# Designing a minibinder against PTS fructose transporter subunit IIA

The target is subunit IIA of a bacterial fructose phosphotransferase system (PTS), or possibly one domain of it.

Target sequence: MSVLLNTELTNVNAEAADRDQVLTAMAHQLDESGVTNAGFLEALLKREENYPTGLPISGGVAIPHTDPQYVTRDALAVTTLRTPVLFGQMGGSEEDEVSVSVVILMALSNADDHLSMLQNIVKSIQDGDLMKTIRNAAEPEEIVSLVRAMIPSDTEAA

Starting binder: SREDEEEERREFLVPLIVGFQLLKSAKRGDEEIRRFASKLIRKGRRKFSDEEIREIERRVFSQ

Here is the predicted structure of the unmutated complex.
Amino acid sequence: MSVLLNTELTNVNAEAADRDQVLTAMAHQLDESGVTNAGFLEALLKREENYPTGLPISGGVAIPHTDPQYVTRDALAVTTLRTPVLFGQMGGSEEDEVSVSVVILMALSNADDHLSMLQNIVKSIQDGDLMKTIRNAAEPEEIVSLVRAMIPSDTEAA
Amino acid sequence: SREDEEEERREFLVPLIVGFQLLKSAKRGDEEIRRFASKLIRKGRRKFSDEEIREIERRVFSQ
């Protein structure tokens, strides 16, 4: 199964007031690309509220996702933030927050694919130089290229 | 309900996978990453049996 990853699902130096604004914009891009079912945004916001995905690694990364039933085609959306936005910390209490600079939204239609994608992303984000390069990218094409390298070679853009 | 408990357990699978992957990939001197990974694994252990934890760990480290 291929994963859609392109410049139309990528935002560079985005401005957002809060977490939900970031996620809403990214979910809208996925909807415009035809890869999500009705209810995706609402499920995404609720999932992130209940099970935060903020990681205090390499300048702050979030990996939001929701149930496979809301996804018709696998895709990744990526946003780099001009000013960091607070996300809840994965595995943390309600008071634990992460200043997030990079958001990698996973839209995956199979639960096992979520776990494999998590492993690939987590392995890659421990590379501080890579993540600094992503945060400093001026063009969406550069981000697409760098994020594609995080994924196994059999990933296809559509 | 039992279905709610199973759904919650699946959601706690994510921090276990992330925690084990962070340990697998952590470089020498990354004590903050190791501490964060341990926190994730400790939280996940509350929702899984020891046997399940060993299987999840084995899966992550065999990749």

The target's site combines hydrophobic residues (L55, P56, I57, M90, L115, L118, V122) with polar and charged ones, including R47, H65, D96, D112, H114, Q119 and Q126. The binder has 63 residues and three helices. Every structure here, like every rise, fall or lack of change in affinity, is calculated rather than measured. Each mutant is compared with the parent sequence, the best design up to that point.

## Mutant 1

What does R10F + V14N + V18A, all in helix 1, do to the starting binder?

Predicted affinity falls sharply. In the parent, R10 has no lasting contact, V14 lies against target H65, M90 and L118, and V18 against target M90 and V122. Changing both valines may remove too much hydrophobic surface, but the mutant cannot be placed reliably enough to tell.

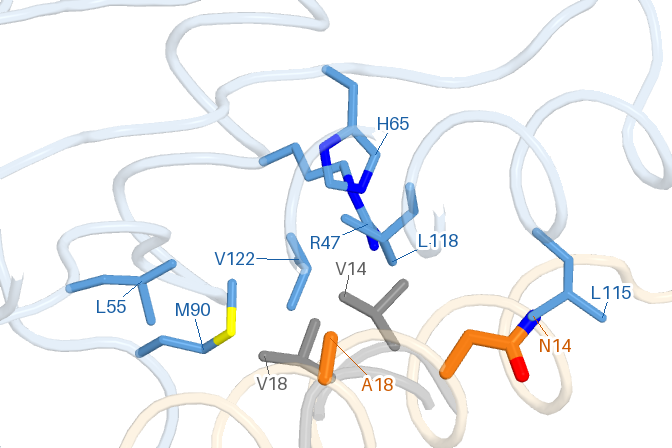
V14N and V18A near target H65, M90, L118 and V122, with old side chains gray, new ones orange and target residues blue. Here and below, any dashes link polar atoms that lie close in one sampled model; the text counts only contacts that most of the models share.

## Mutant 2

How does V14L + P15N + L22M + F36I fare?

It brings a large fall in predicted affinity, with no dependable bound model. All four original residues touch the target: V14 and P15 share its M90, L22 meets its I57, V122 and Q126, and F36, in helix 2, covers its L55, P56 and Q89. Three replacements remain hydrophobic, so shape may matter too.

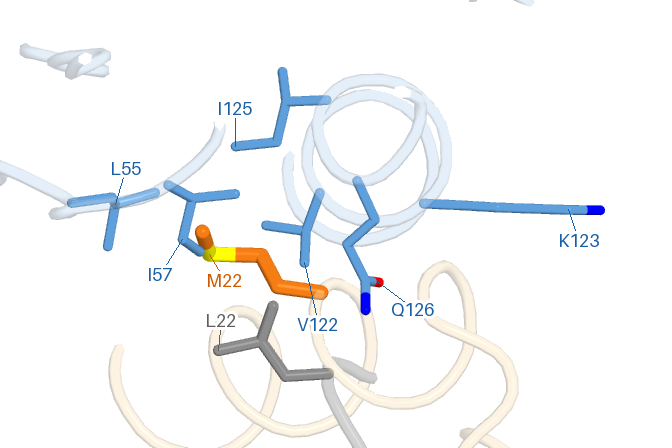
L22M, overlaid on the parent's pose, beside target I57, V122 and Q126.

## Mutant 3

What follows from V14N + F36L + K39R?

Predicted affinity drops steeply. N14 loses the valine's contacts, and the smaller L36 retains only target P56. In helix 2, K39 forms a salt bridge with target D96, whereas R39 merely grazes target P56 and Q89. Binder V18 and I33 newly reach target L55 and I57, respectively, apparently without making up the loss.

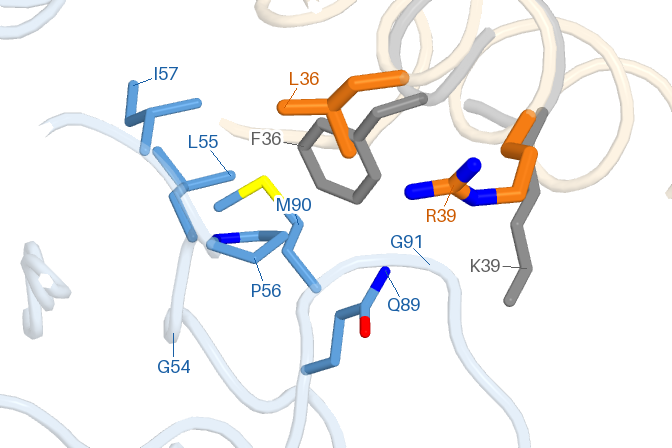
F36L and K39R near target L55, P56 and Q89.

## Mutant 4

What is the effect of S25K + F36Y + L40I?

Predicted affinity falls a long way, and the binding position becomes uncertain. Binder S25 sits at the margin by target K123, where another lysine could be repelled. In helix 2, Y36 adds a hydroxyl to a largely nonpolar contact, and I40 reshapes the side chain that meets target M90. Any could contribute.

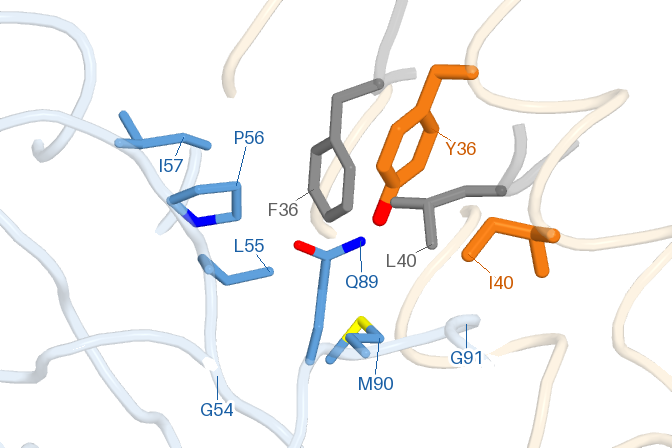
F36Y and L40I, superimposed on the parent's pose, with target L55, P56 and M90.

## Mutant 5

Where does E8A + L22I + K39Q + R59K leave the binder?

Its predicted affinity is far lower, and no trustworthy complex emerges. Neutral Q39 cannot preserve the salt bridge to target D96, and I22 branches differently from the leucine beside target I57 and V122. The parent's R59, in helix 3, rests on target L115, while E8 only brushes target Y51.

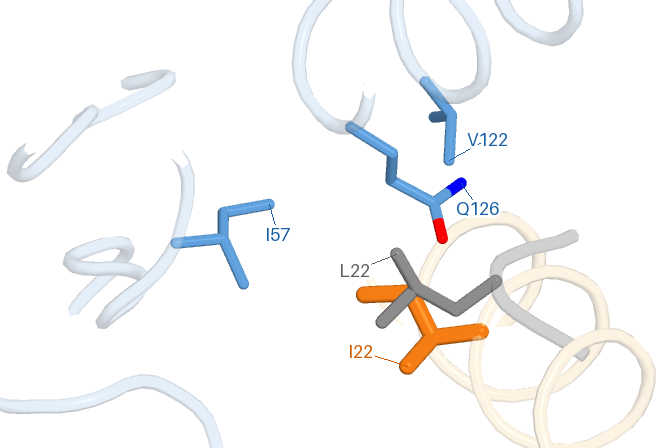
L22I with target I57, V122 and Q126.

## Mutant 6

What happens with F12V + L22A + A26V + I33V?

Again predicted affinity plunges, leaving the pose unresolved. Binder F12 has no persistent target contact, while loop residue A26 and helix 2 residue I33 only skim target Q126. Alanine at 22 probably cannot span target I57 and V122 as leucine does, although the other mutations could disturb the binder's fold.

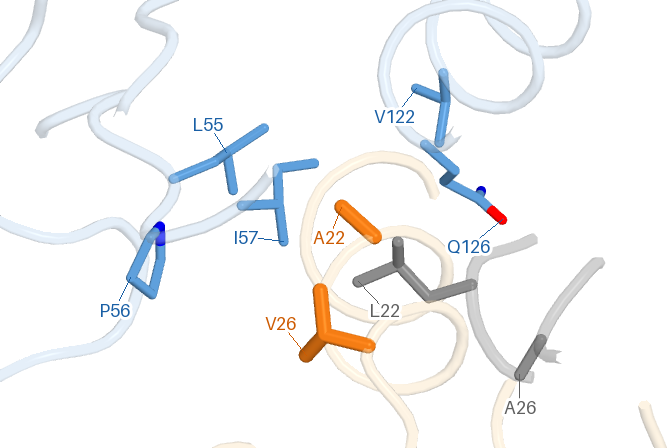
L22A and A26V near target I57, V122 and Q126.

## Mutant 7

How does V14Q + L23R + S25N + Q63N compare with the parent sequence?

Predicted affinity falls. Q14 forms hydrogen bonds to target R47 and H65 and stays against target L118, but both it and binder P15 lose target M90. Positions 23, 25 and 63 make little or no contact before or after. The new polar bonds may not repay the lost packing.

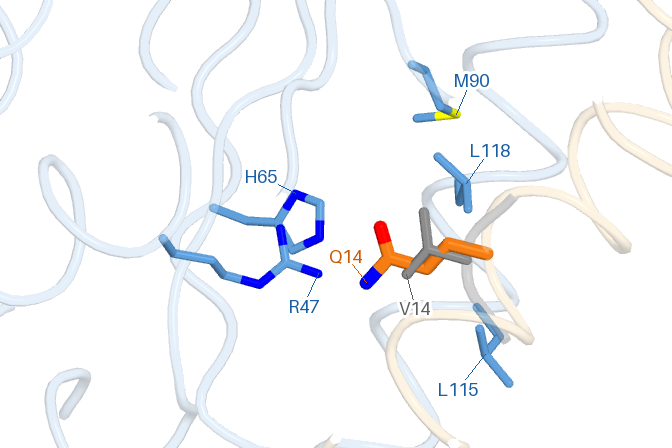
V14Q among target R47, H65, M90 and L118.

## Mutant 8

What comes of A26V + K39L + R59L + V60F?

The fall in predicted affinity is large, with no reliable placement. Leucine at 39 cannot pair with target D96, and leucine at 59 removes another positive charge, beside target L115. Binder A26 and V60, marginal contacts of target Q126 and Q119, both grow bulkier. These effects cannot be separated.

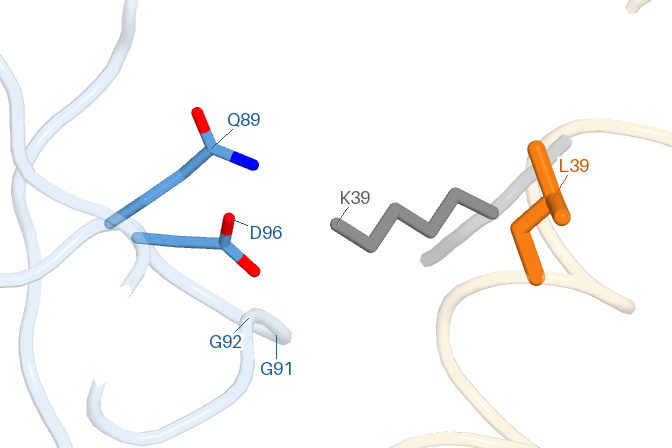
K39L, laid over the parent's pose, near target Q89 and D96.

## Mutant 9

Which way does V14T + L40A + R59S move predicted affinity?

Steeply down, and the complex is too uncertain to inspect. Threonine keeps valine's shape but brings a hydroxyl toward target M90 and L118. A40 and S59 shorten the side chains that reach target M90 and L115, plausibly thinning the packing from helices 2 and 3.

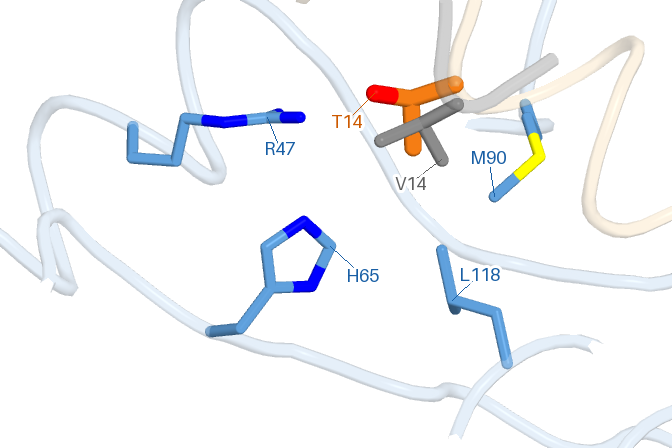
V14T, overlaid on the parent's pose, with target H65, M90 and L118.

## Mutant 10

What does E8R + E11L + Q21W do in helix 1?

Predicted affinity falls markedly. L11 touches target R47 and Y51 but lacks the glutamate's salt bridge to R47. W21 still lies along target Q119 and V122 but loses the hydrogen bond to Q119, and R8 gives up a faint contact with target Y51. Packing alone seems a poor substitute for these polar interactions.

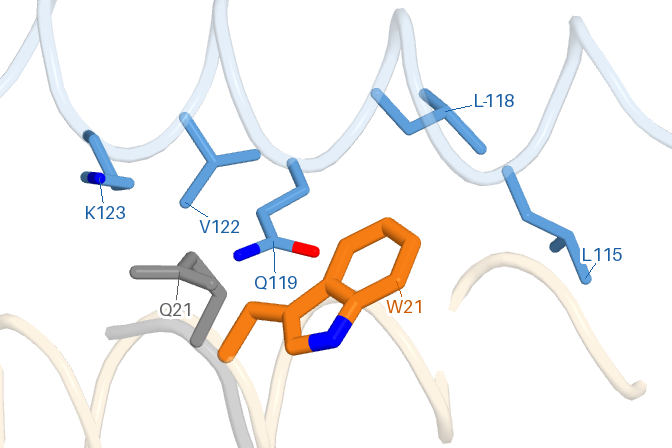
Q21W beside target Q119, V122 and K123.

## Mutant 11

How does R10F + V18A + F36L + S38L perform?

Predicted affinity rises, and this becomes the parent sequence. Where R10 had no stable partner, F10 nestles against target A111, H114 and L115. A18 makes only light contact, L36 shifts onto target P56 and I57, and L38 stays off the interface. Binder E11 gains a hydrogen bond to target H65, and binder I33 reaches target I57.

The ring's added packing is a plausible benefit, but R10F + V18A also appears in mutant 1, so the surrounding sequence seems to matter.

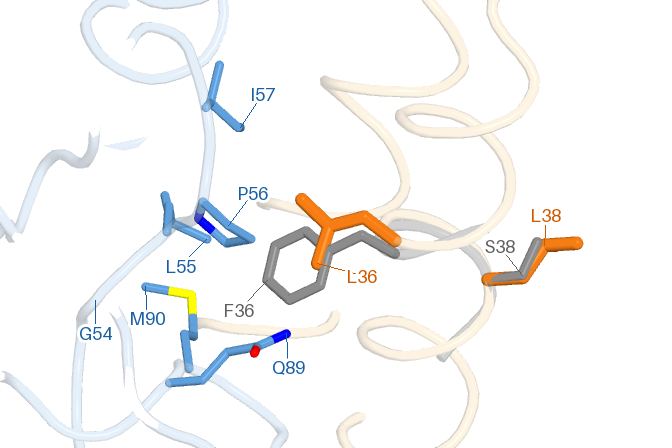
F36L and S38L with target L55, P56 and I57.

## Mutant 12

What is the result of E8Q + F10Y + S25T + L40Q?

Predicted affinity tumbles, and no convincing bound arrangement remains. Y10 adds a hydroxyl to the ring beside target A111, H114 and L115, and Q40 offers a polar amide to target M90. Either could be unfavorable. T25 alters a serine that now hydrogen-bonds to target Q126, while position 8 remains peripheral in the parent.

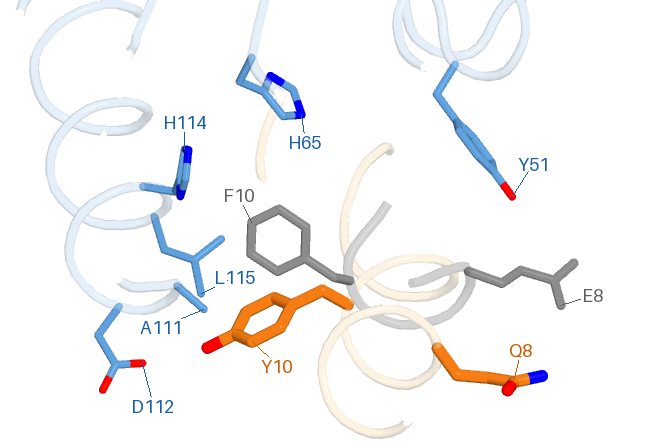
F10Y and E8Q, superimposed on the parent's pose, near target Y51, H114 and L115.

## Mutant 13

What does D4K + V14N + K39R change?

Predicted affinity goes down. N14 hydrogen-bonds to target H65 and keeps target L118, but loses target M90. R39 preserves the salt bridge to target D96, and position 4 stays out of contact. Binder F10 trades target A111 and H114 for R47, a rearrangement that may account for some of the fall.

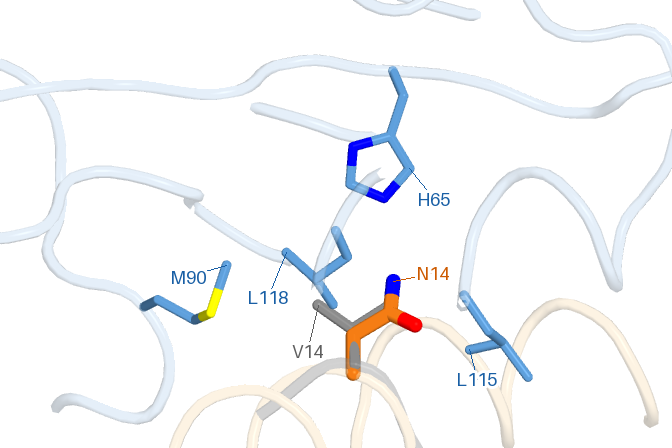
V14N with target H65, M90 and L118.

## Mutant 14

How does helix 1 respond to F10T + V14F + A18Y + Q21H?

Predicted affinity falls heavily, without a credible pose. T10 removes the ring beside target H114 and L115, while F14 and Y18 could crowd target M90 and L118. H21 replaces the glutamine that hydrogen-bonds to target Q119.

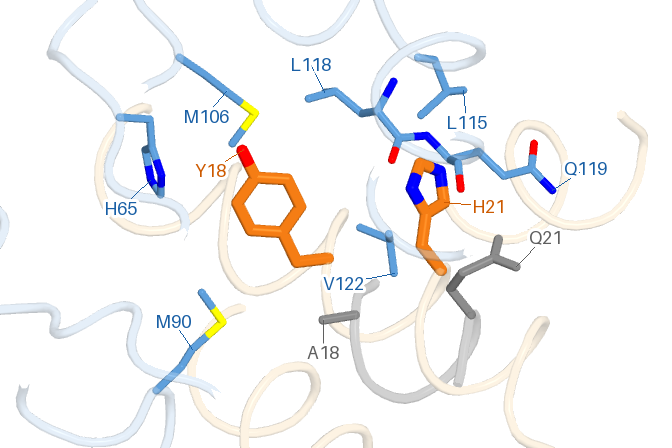
Q21H and A18Y near target M90, L118, Q119 and V122.

## Mutant 15

What follows A18M + L36A + R59Q?

A steep fall in predicted affinity follows, and the binder's placement is unclear. Methionine may be too long for the space by target M90, L118 and V122, and A36 too short to cover target P56 and I57. R59 only grazes target L115 in this parent, so its contacts explain little.

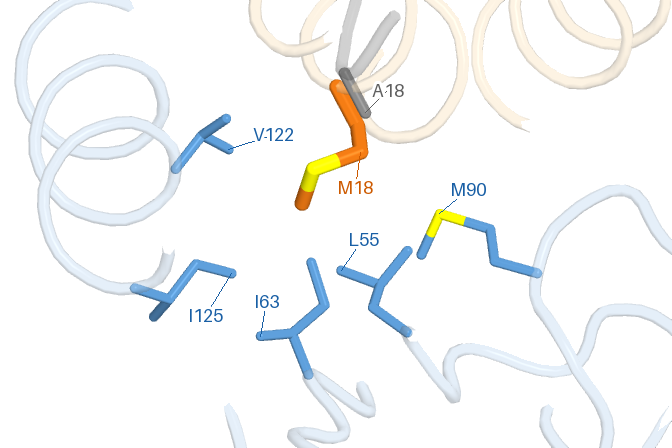
A18M near target L55, M90 and V122.

## Mutant 16

What is the outcome of D4K + V14N + P15M?

Predicted affinity rises, making this the parent sequence. N14 gives up target M90 but hydrogen-bonds to both H65 and H114 of the target while retaining L118. M15 meets target G91 where proline met M90, and K4 has no lasting contact. Binder R59 gains a salt bridge and a backbone hydrogen bond with target D112.

Mutant 13 shares D4K + V14N, so the difference lies in adding P15M, keeping K39, or both. Replacing proline may let helix 1 settle into a better fit.

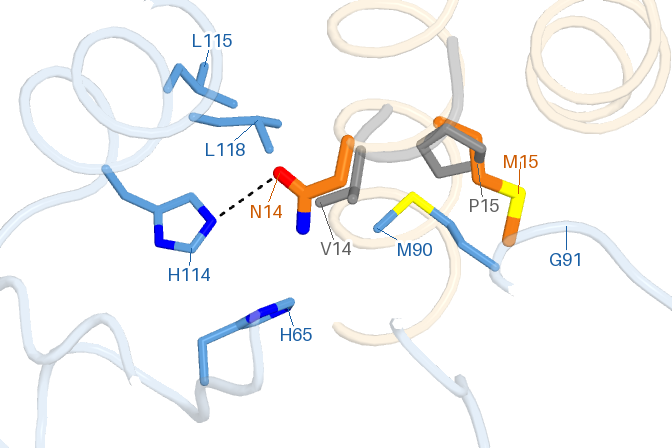
V14N and P15M with target H65, M90, G91 and H114.

## Mutant 17

What does Q21Y + I33Q + L36S do?

It lowers predicted affinity. Y21 keeps the glutamine's contacts, including the hydrogen bond to target Q119. Q33 stays on target I57 and adds a hydrogen bond to target Q126, but S36 loses I57. Elsewhere, binder N14 loses its bond to target H65, and binder R59 its bonds to target D112. Making helix 2 more polar here may unsettle the wider interface.

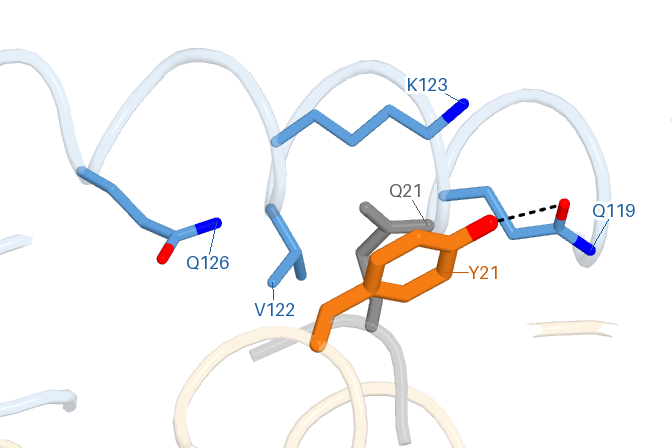
Q21Y beside target Q119, V122 and K123.

## What the target favors

Mutant 16 is the best design, with a confidently modelled interface and far higher predicted affinity than the start. It carries D4K + R10F + V14N + P15M + V18A + F36L + S38L.

Final binder: SREKEEEERFEFLNMLIAGFQLLKSAKRGDEEIRRLALKLIRKGRRKFSDEEIREIERRVFSQ

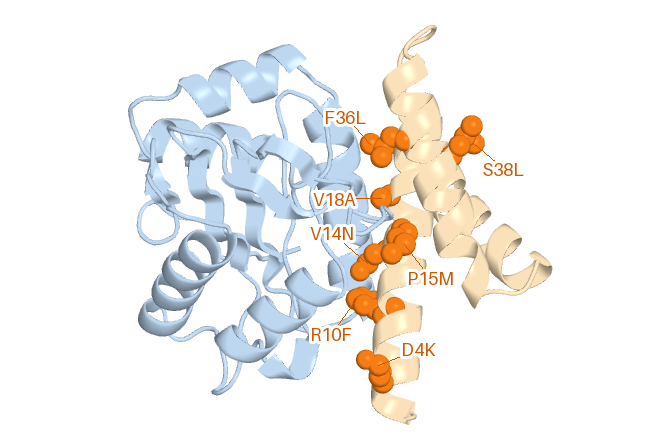
The final complex, with the target pale blue, the binder pale orange and side chains that differ from the start as orange spheres.

No mutation is tested alone, so these preferences are inferences. In binder helix 1, the predictions favor phenylalanine at 10 against target A111, H114 and L115, glutamate at 11 for target R47 and H65, and glutamine at 21 for target Q119. Asparagine at 14 can bridge target H65 and H114, but accompanies a rise only alongside methionine at 15. Position 18 appears best kept small, and 22 as leucine against target I57 and V122.

In binder helix 2, they favor hydrophobic I33, L36 and L40 over target P56, I57 and M90, with lysine at 39 for target D96. Helix 3 supplies arginine at 59 for target D112, S116 and Q119.

The predictions argue against bulk at 18, small or polar replacements at 36 and 40, shortening L22, and removing the charges at 11, 39 and 59.